Designing a nanobody against a carboxypeptidase regulatory-like domain

The surface this nanobody covers is a stretch of strands and neighboring loops, mixing hydrophobic, polar and charged side chains. It belongs to a carboxypeptidase regulatory-like domain-containing protein from Planctomycetota. Every structure here is modeled, and every verdict on binding is a prediction drawn from that model, with nothing measured.

Target: MTAFDRVAVLVPLALLVGCGGEFQMAPVSGVVTLDGEPLANASLYFQPQRTGADPVVGPPSIGVTDEQGRYNLRAQSSDTGAVVGEHRVSISTFESRMVDPQNSDRVEIVSEERVPPRYRSPSELTYSVSRGGADDANFDLTSG

Starting nanobody: EVQLVESGGGLVQAGGSLRLSCVASGIFIGSNPMAWYRQPPGNERDWVATITPDETYYADSVKGRFTVSRDNAKNTLYLQMNSLEPEDTATYYCWDPRRQIWGQGTLVTVSS

The predicted pose of the binder on its target:
């Protein structure tokens, strides 16, 4: 493509700010570590919070870390990113499944919980999603 | 494999109440965040409510009227819907955020 692509890029994306209850989304990704080590197979849950500056509560976003502790947020299976604004962030590695549907005490642990309670629900972690998003939304967790 | 099956939808007059259920299999819902969404006719899917092990969150449009809860012994997520309005007409879905798995949905129609 030629100089015409640069002209199209100079036309700012017309943000329809204030189009009713519409949510502005931005891409978010990062890395999670625990005690300096990549934390694999961790779920991050970003729940938008109401603040004076962000009066609208939008949909949550989730990410799951890979073997290098990297994640990307999605609000739904087809939507990437998170609502612009403040979020409460909870992180957990715990996963189990029921072995016996008649007895909830019969569960198989698929993944042990490795994240301290202060980073789970309710979490101490918050994150402010900028209008431009972020690729460095990192969480350096400690077990102590 | 994870399956989510919603039920409890139906036709109700404005001001009425319904309780939706979402029975999960393949996962234990008590330790994971779970959510309810709804899709009004001809519209996108909208977030309704989220339950985590310790907290609940609601969209402004349903806050004070809807209550999300779960029964871990039955591995079932609930949505109690009170003071229903015609604008609540939608197909309601439960969602497992970690696996991004949706149920099949249950239709709620609120007539004026």
């Amino acid at each position: 493509m030629t100089a015409f692509d640069r002209v199209a890029v100079l036309v700012p994306l017309a943000l329809l700010v204030g189009c009713g209850g519409e949510f502005q989304m931005a891409p978010v990704s990062g890395v999670v570590t625990l005690d300096g080590e990549p934390l694999a197979n961790a779920s991050l849950y970003f729940q938008p919070q109401r603040t004076g500056a962000d009066p609208v509560v939008g949909p949550p976003s989730i990410g799951v870390t890979d073997e290098q502790g990297r994640y990307n947020l999605r609000a739904q299976s087809s939507d990437t990113g998170a609502v612009v604004g403040e979020h409460r962030v909870s992180i957990s590695t715990f996963e189990s499944r029921m072995v016996d549907p008649q007895n909830s005490d019969r569960v198989e642990i698929v993944s042990e919980e490795r994240v301290p309670p202060r980073y789970r629900s309710p979490s101490e972690l918050t994150y402010s999603v900028s209008r431009g998003g972020a690729d460095d939304a990192n969480f350096d967790l400690t077990s102590g | 494999e994870v399956q989510l099956v919603e039920s409890g939808g139906g036709l109700v007059q404005a001001g009425g109440s319904l309780r939706l259920s979402c029975v999960a299999s393949g996962i234990f819902i008590g330790s994971n965040p779970m959510a309810w969404y709804r899709q009004p006719p001809g519209n996108e899917r909208d977030w309704v409510a989220t339950i985590t092990p310790d907290e609940t969150y609601y969209a402004d449009s349903v806050k004070g009227r809807f209550t999300v809860s779960r029964d871990n012994a039955k591995n079932t997520l609930y949505l109690q819907m009170n003071s229903l309005e015609p604008e609540d007409t939608a197909t309601y879905y439960c969602w497992d955020p970690r696996r991004q798995i949706w149920g099949q949905g249950t239709l709620v129609t609120v007539s004026s």

Residues are numbered sequentially along each chain, without an antibody numbering scheme. Each candidate carries mutations in the nanobody and is compared with the parent, the best design so far.

1. Problem: Tyr57 in CDR2 rests against target Gln47. What does Tyr57→Phe do? Solution: The candidate ranks worse. Phenylalanine still meets Gln47, so the contacts do not explain the drop, though the missing hydroxyl may matter beside this polar patch.

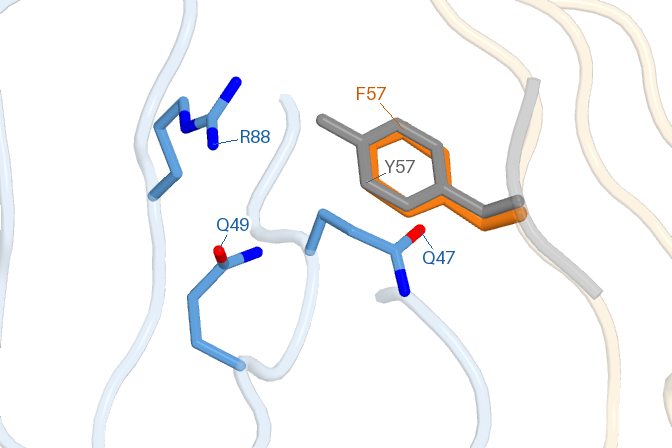
Tyr57→Phe near target Gln47, Gln49 and Arg88, with the old side chain gray, the new one orange and target residues blue. These views use one predicted model apiece and draw its polar contacts as dashes; a bond that most other predictions lack is treated as absent in the text.

2. Problem: In CDR1, Phe28 touches target Met98 and Val107, while Thr52 in CDR2 hydrogen-bonds to target Ser121. How does Phe28→Leu/Thr52→Ser fare? Solution: It ranks better and becomes the parent. Leu28 keeps both hydrophobic partners and adds target Ser104, Ser52 retains its bond, and nanobody Gly26 pairs backbone to backbone with Met98. Leucine may let the loop settle closer, but neither mutation can be credited alone.

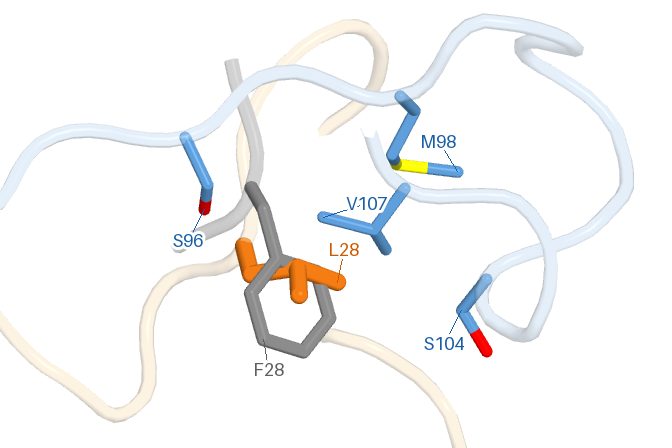
Phe28→Leu with target Ser96, Met98, Ser104 and Val107.

3. Problem: Pro33 in CDR1 lies against target Tyr45, and Pro97 in CDR3 against target Ile62. What follows from Pro33→Ala/Pro97→Ser? Solution: The pair is computed to be unfavorable. Both contacts survive, but nanobody Arg98 loses its hydrogen bond to target Asn41. Proline's rigidity may help shape one or both loops.

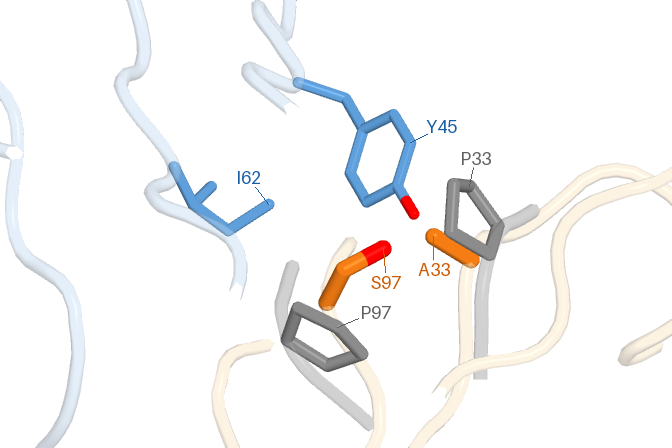
Pro33→Ala/Pro97→Ser with target Tyr45 and Ile62.

4. Problem: Ser31 in CDR1 touches target Phe94. Does Ser31→Gly change anything? Solution: The ranking is about level, and the parent stays. Glycine makes no lasting target contact, suggesting that serine contributes little. The salt bridge from nanobody Glu55 to target Arg88 also disappears, without an evident cost here.

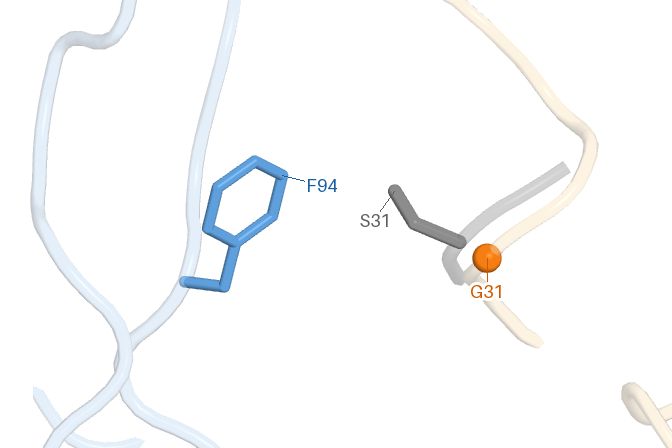
Ser31→Gly beside target Phe94.

5. Problem: Thr50 in CDR2 sits against target Pro60. How does the interface take Thr50→Tyr? Solution: This candidate ranks far worse. Tyrosine reaches target Tyr45 as well as Pro60, and new hydrogen bonds form elsewhere, but nanobody Trp47, Asp54 and Tyr57 each lose a contact. The ring probably disturbs the surrounding fit.

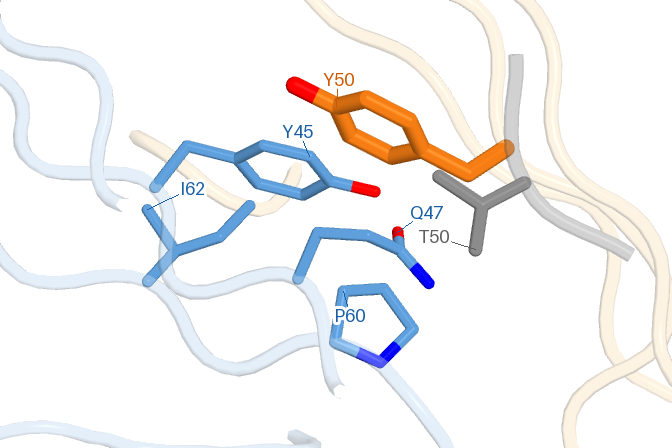
Thr50→Tyr with target Tyr45, Gln47, Pro60 and Ile62.

6. Problem: Gln100 in CDR3 touches and hydrogen-bonds to target Arg74. What comes of Gln100→Asp? Solution: The mutation is expected to help and is carried forward. Aspartate stays against Arg74 and hydrogen-bonds to target Ser77, while the nanobody gains bonds from the Pro97 backbone to Arg74 and from Trp102 to Ser77. A short, negative side chain plausibly suits a site offering a positive charge and a hydroxyl.

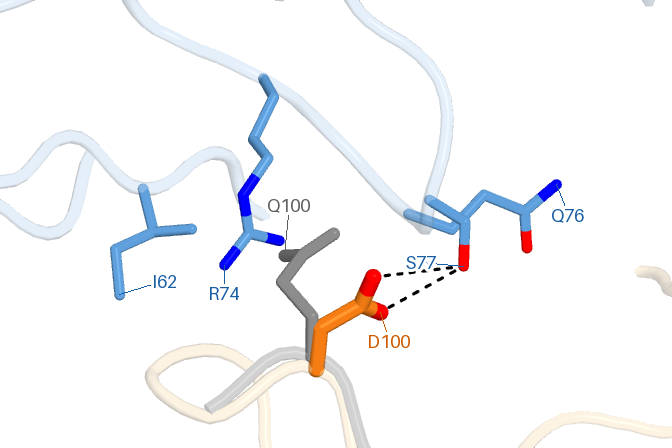
Gln100→Asp with target Ile62, Arg74, Gln76 and Ser77.

7. Problem: Glu55 in CDR2 forms a salt bridge with target Arg88. What is the effect of Glu55→Arg? Solution: It is computed to be strongly unfavorable. The new arginine finds no stable partner, the nanobody shifts on the target, and hydrogen bonds to target Gln49 and Asn41 vanish. Losing the bridge and introducing a like charge probably both contribute.

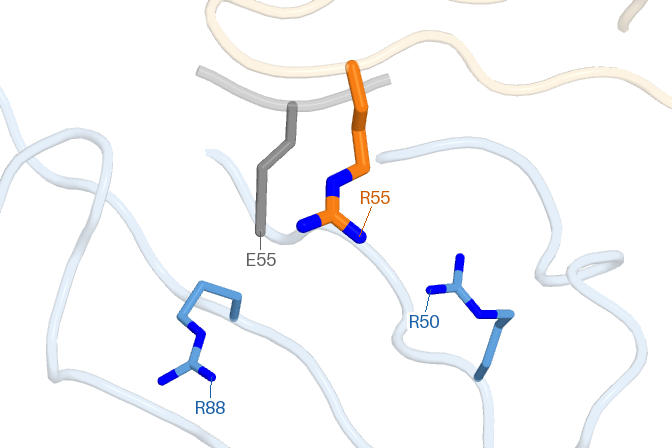
Glu55→Arg near target Arg50 and Arg88.

8. Problem: Gly26 in CDR1 shares a backbone hydrogen bond with target Met98. Where does Gly26→Ser rank? Solution: Worse than the parent. Serine keeps that bond and adds one to the backbone of target Pro101, yet nanobody Ser25 leaves Pro101 and nanobody Tyr37 leaves target Gln76. Glycine's flexibility may permit a better overall fit.

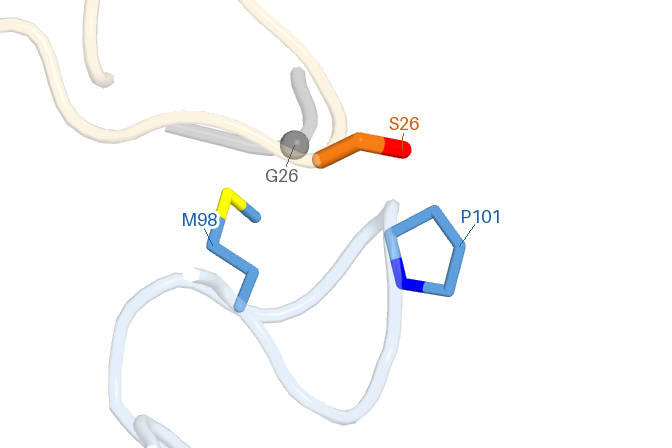
Gly26→Ser with target Met98 and Pro101.

9. Problem: Arg98 in CDR3 hydrogen-bonds to target Asn41 and Ser43, leans on target Ile62 and forms a salt bridge with target Glu95. What happens with Arg98→Asn? Solution: The swap is expected to hurt badly. Of those interactions, only the Ser43 bond remains. Asparagine seems to lack the reach and charge to serve all these partners at once.

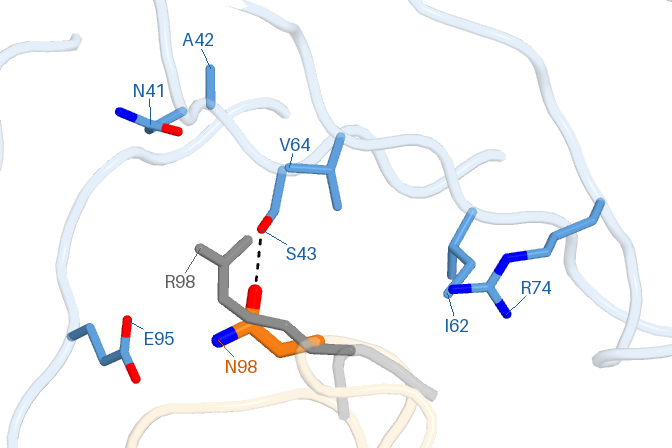
Arg98→Asn with target Asn41, Ser43, Ile62 and Glu95 among the residues drawn.

10. Problem: Trp95 in CDR3 covers target Ala75 and Gln76. How does Trp95→Asp compare? Solution: It ranks worse. Aspartate has no persistent target contact, and nanobody Asp100 and Trp102 both lose their bonds to target Ser77. The broad ring likely supports this whole corner of the interface.

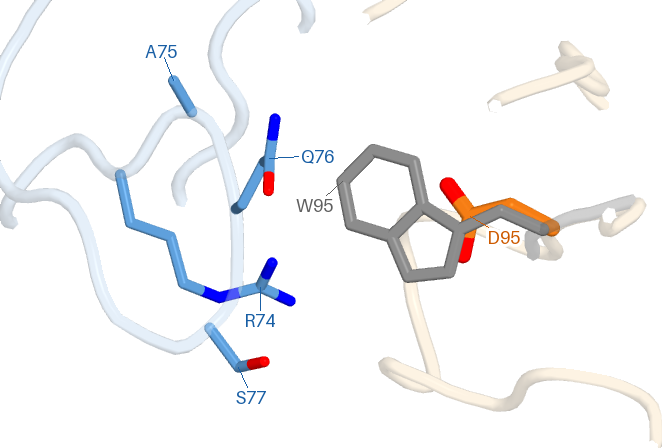
Trp95→Asp with target Arg74, Ala75, Gln76 and Ser77.

11. Problem: In the current parent, Tyr57 touches target Gln47 and Val57 and hydrogen-bonds to target Gln49. What does Tyr57→Arg bring? Solution: A far worse ranking. Arginine keeps Gln47 and bonds to the backbone of target Pro48, but gives up Val57 and Gln49. Taken with the phenylalanine result, this suggests the site favors a ring and a hydroxyl together.

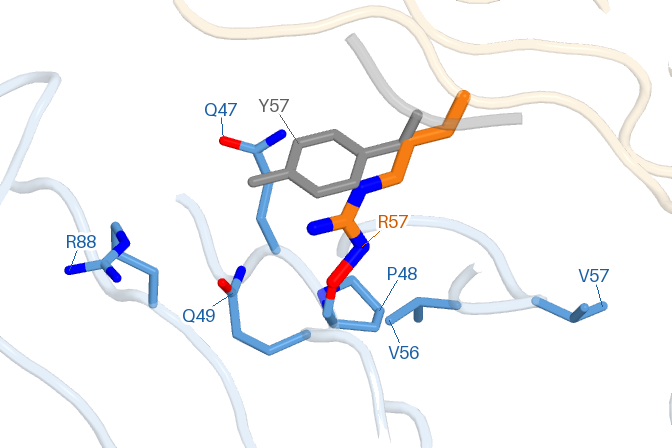
Tyr57→Arg with target Gln47, Pro48, Gln49 and Val57 among the residues drawn.

12. Problem: Thr50 still meets target Pro60. How does Thr50→Tyr do now that the parent carries Asp100? Solution: Again it is computed to be strongly unfavorable. Tyrosine touches only Pro60, while nanobody Ser25, Trp47 and Pro53 each lose a contact. Trp47 parts from target Val57 both times, which is consistent with crowding.

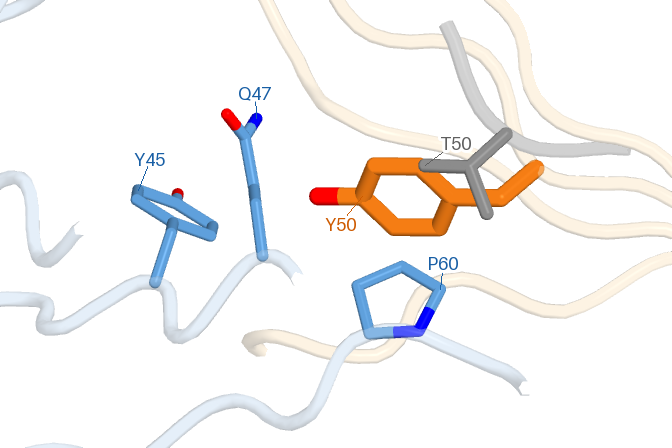
Thr50→Tyr with target Tyr45, Gln47 and Pro60.

13. Problem: Ser31 now only grazes target Phe94. What does Ser31→Glu make of that spot? Solution: The change is computed to be favorable, giving a new parent. Glutamate lies against Phe94 and hydrogen-bonds to both the backbone and side chain of target Ser96, and nanobody Gly26 adds a backbone bond to target Pro101. The longer side chain apparently reaches partners that serine and glycine cannot.

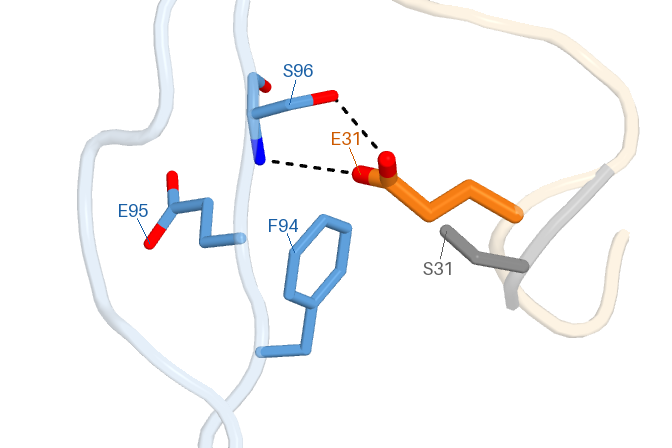
Ser31→Glu with target Phe94, Glu95 and Ser96.

14. Problem: Thr50 brushes target Gln47 and Pro60, while Asp54 in CDR2 hydrogen-bonds to target Ser121 and touches both it and Pro122. What is the verdict on Thr50→Ile/Asp54→Glu? Solution: The combination ranks far worse. Ile50 sits against Pro60, but Glu54 loses the hydrogen bond and Pro122, and nanobody Asn32 lets go of target Tyr45. Either larger side chain could be responsible.

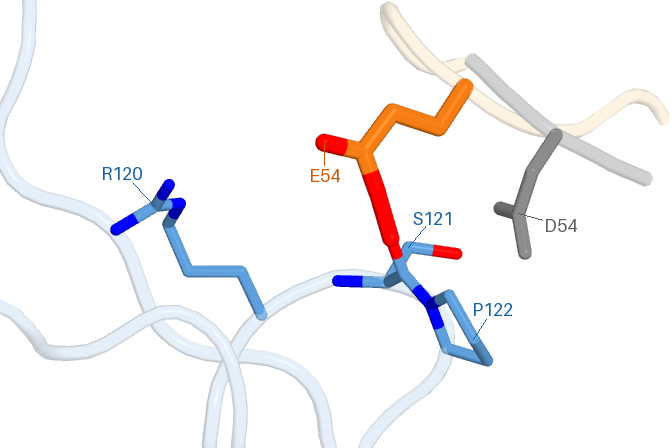
Asp54→Glu with target Arg120, Ser121 and Pro122.

15. Problem: With Thr50 in only light contact with target Gln47 and Pro60, what does Thr50→Ser do? Solution: It is expected to hurt. Serine skims those residues and target Tyr45, while nanobody Asn32 loses Tyr45 and nanobody Tyr57 loses target Val57. Since smaller and larger replacements both rank worse, threonine's shape may keep its neighbors in position.

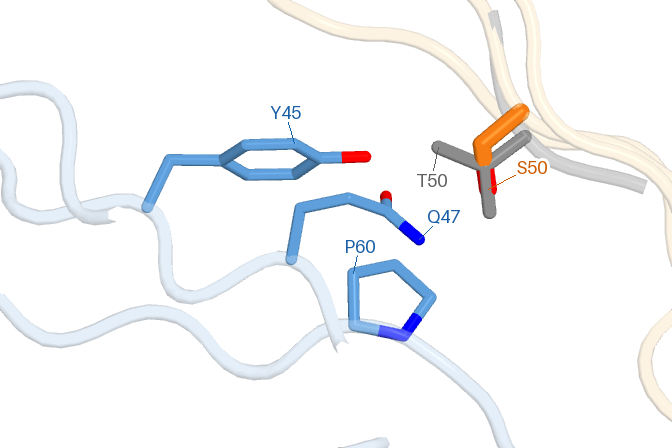
Thr50→Ser with target Tyr45, Gln47 and Pro60.

16. Problem: Glu55 remains paired with target Arg88. How does Glu55→Pro turn out? Solution: The candidate ranks far worse. Proline holds no target contact, and nanobody Asn32 no longer rests against target Tyr45. Both replacements tried here remove the negative charge, pointing to a role for the salt bridge, though proline may also distort the loop.

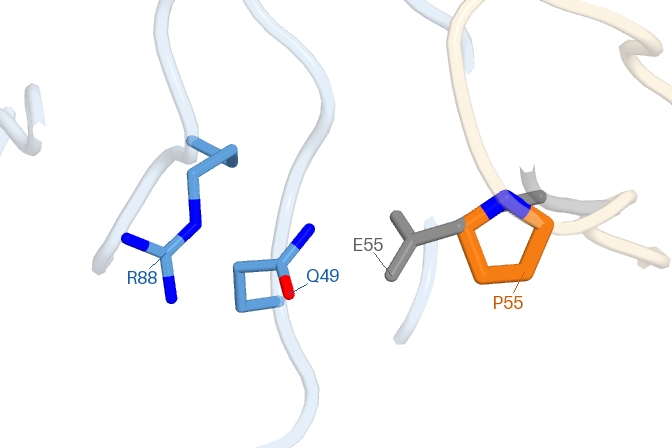
Glu55→Pro near target Gln49 and Arg88.

The best design carries Phe28→Leu/Ser31→Glu/Thr52→Ser/Gln100→Asp. It ranks far better than the start, and its interface is predicted with confidence.

Final nanobody: EVQLVESGGGLVQAGGSLRLSCVASGILIGENPMAWYRQPPGNERDWVATISPDETYYADSVKGRFTVSRDNAKNTLYLQMNSLEPEDTATYYCWDPRRDIWGQGTLVTVSS

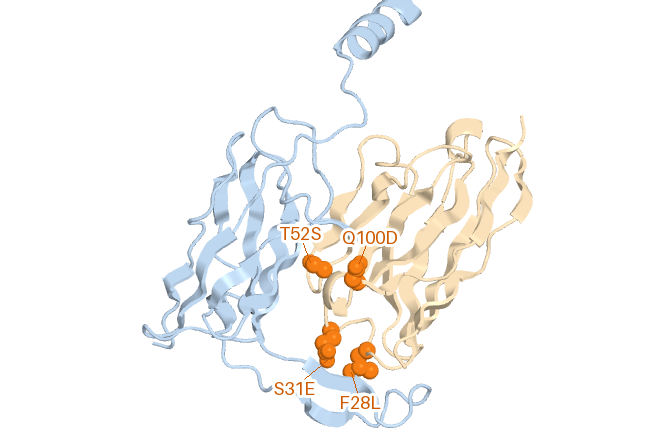
The final complex, with the target pale blue, the nanobody pale orange and side chains that differ from the start as orange spheres.

So what does this target want? The predictions favor complementary charges: nanobody Arg98 reaching target Glu95, Glu55 facing target Arg88, and Asp100, which in the final model forms a salt bridge with target Arg74 and a hydrogen bond with target Ser77. They also favor glutamate at nanobody position 31, long enough to bond with target Ser96.

Around these, the models prefer a broad ring at nanobody Trp95 over target Ala75 and Gln76, and a ring with a hydroxyl at nanobody Tyr57. The unchanged framework Trp47 covers target Val57 through Pro60. Nanobody Leu28, against target Met98 and Val107, is favored together with Ser52, though their separate effects are unknown.

The predictions argue against removing the nanobody's charges at 55 and 98, resizing Thr50, giving Gly26 a side chain, or replacing Pro33 and Pro97 together. An added contact is no guarantee, as several candidates gain one and still rank worse while their neighbors lose hold.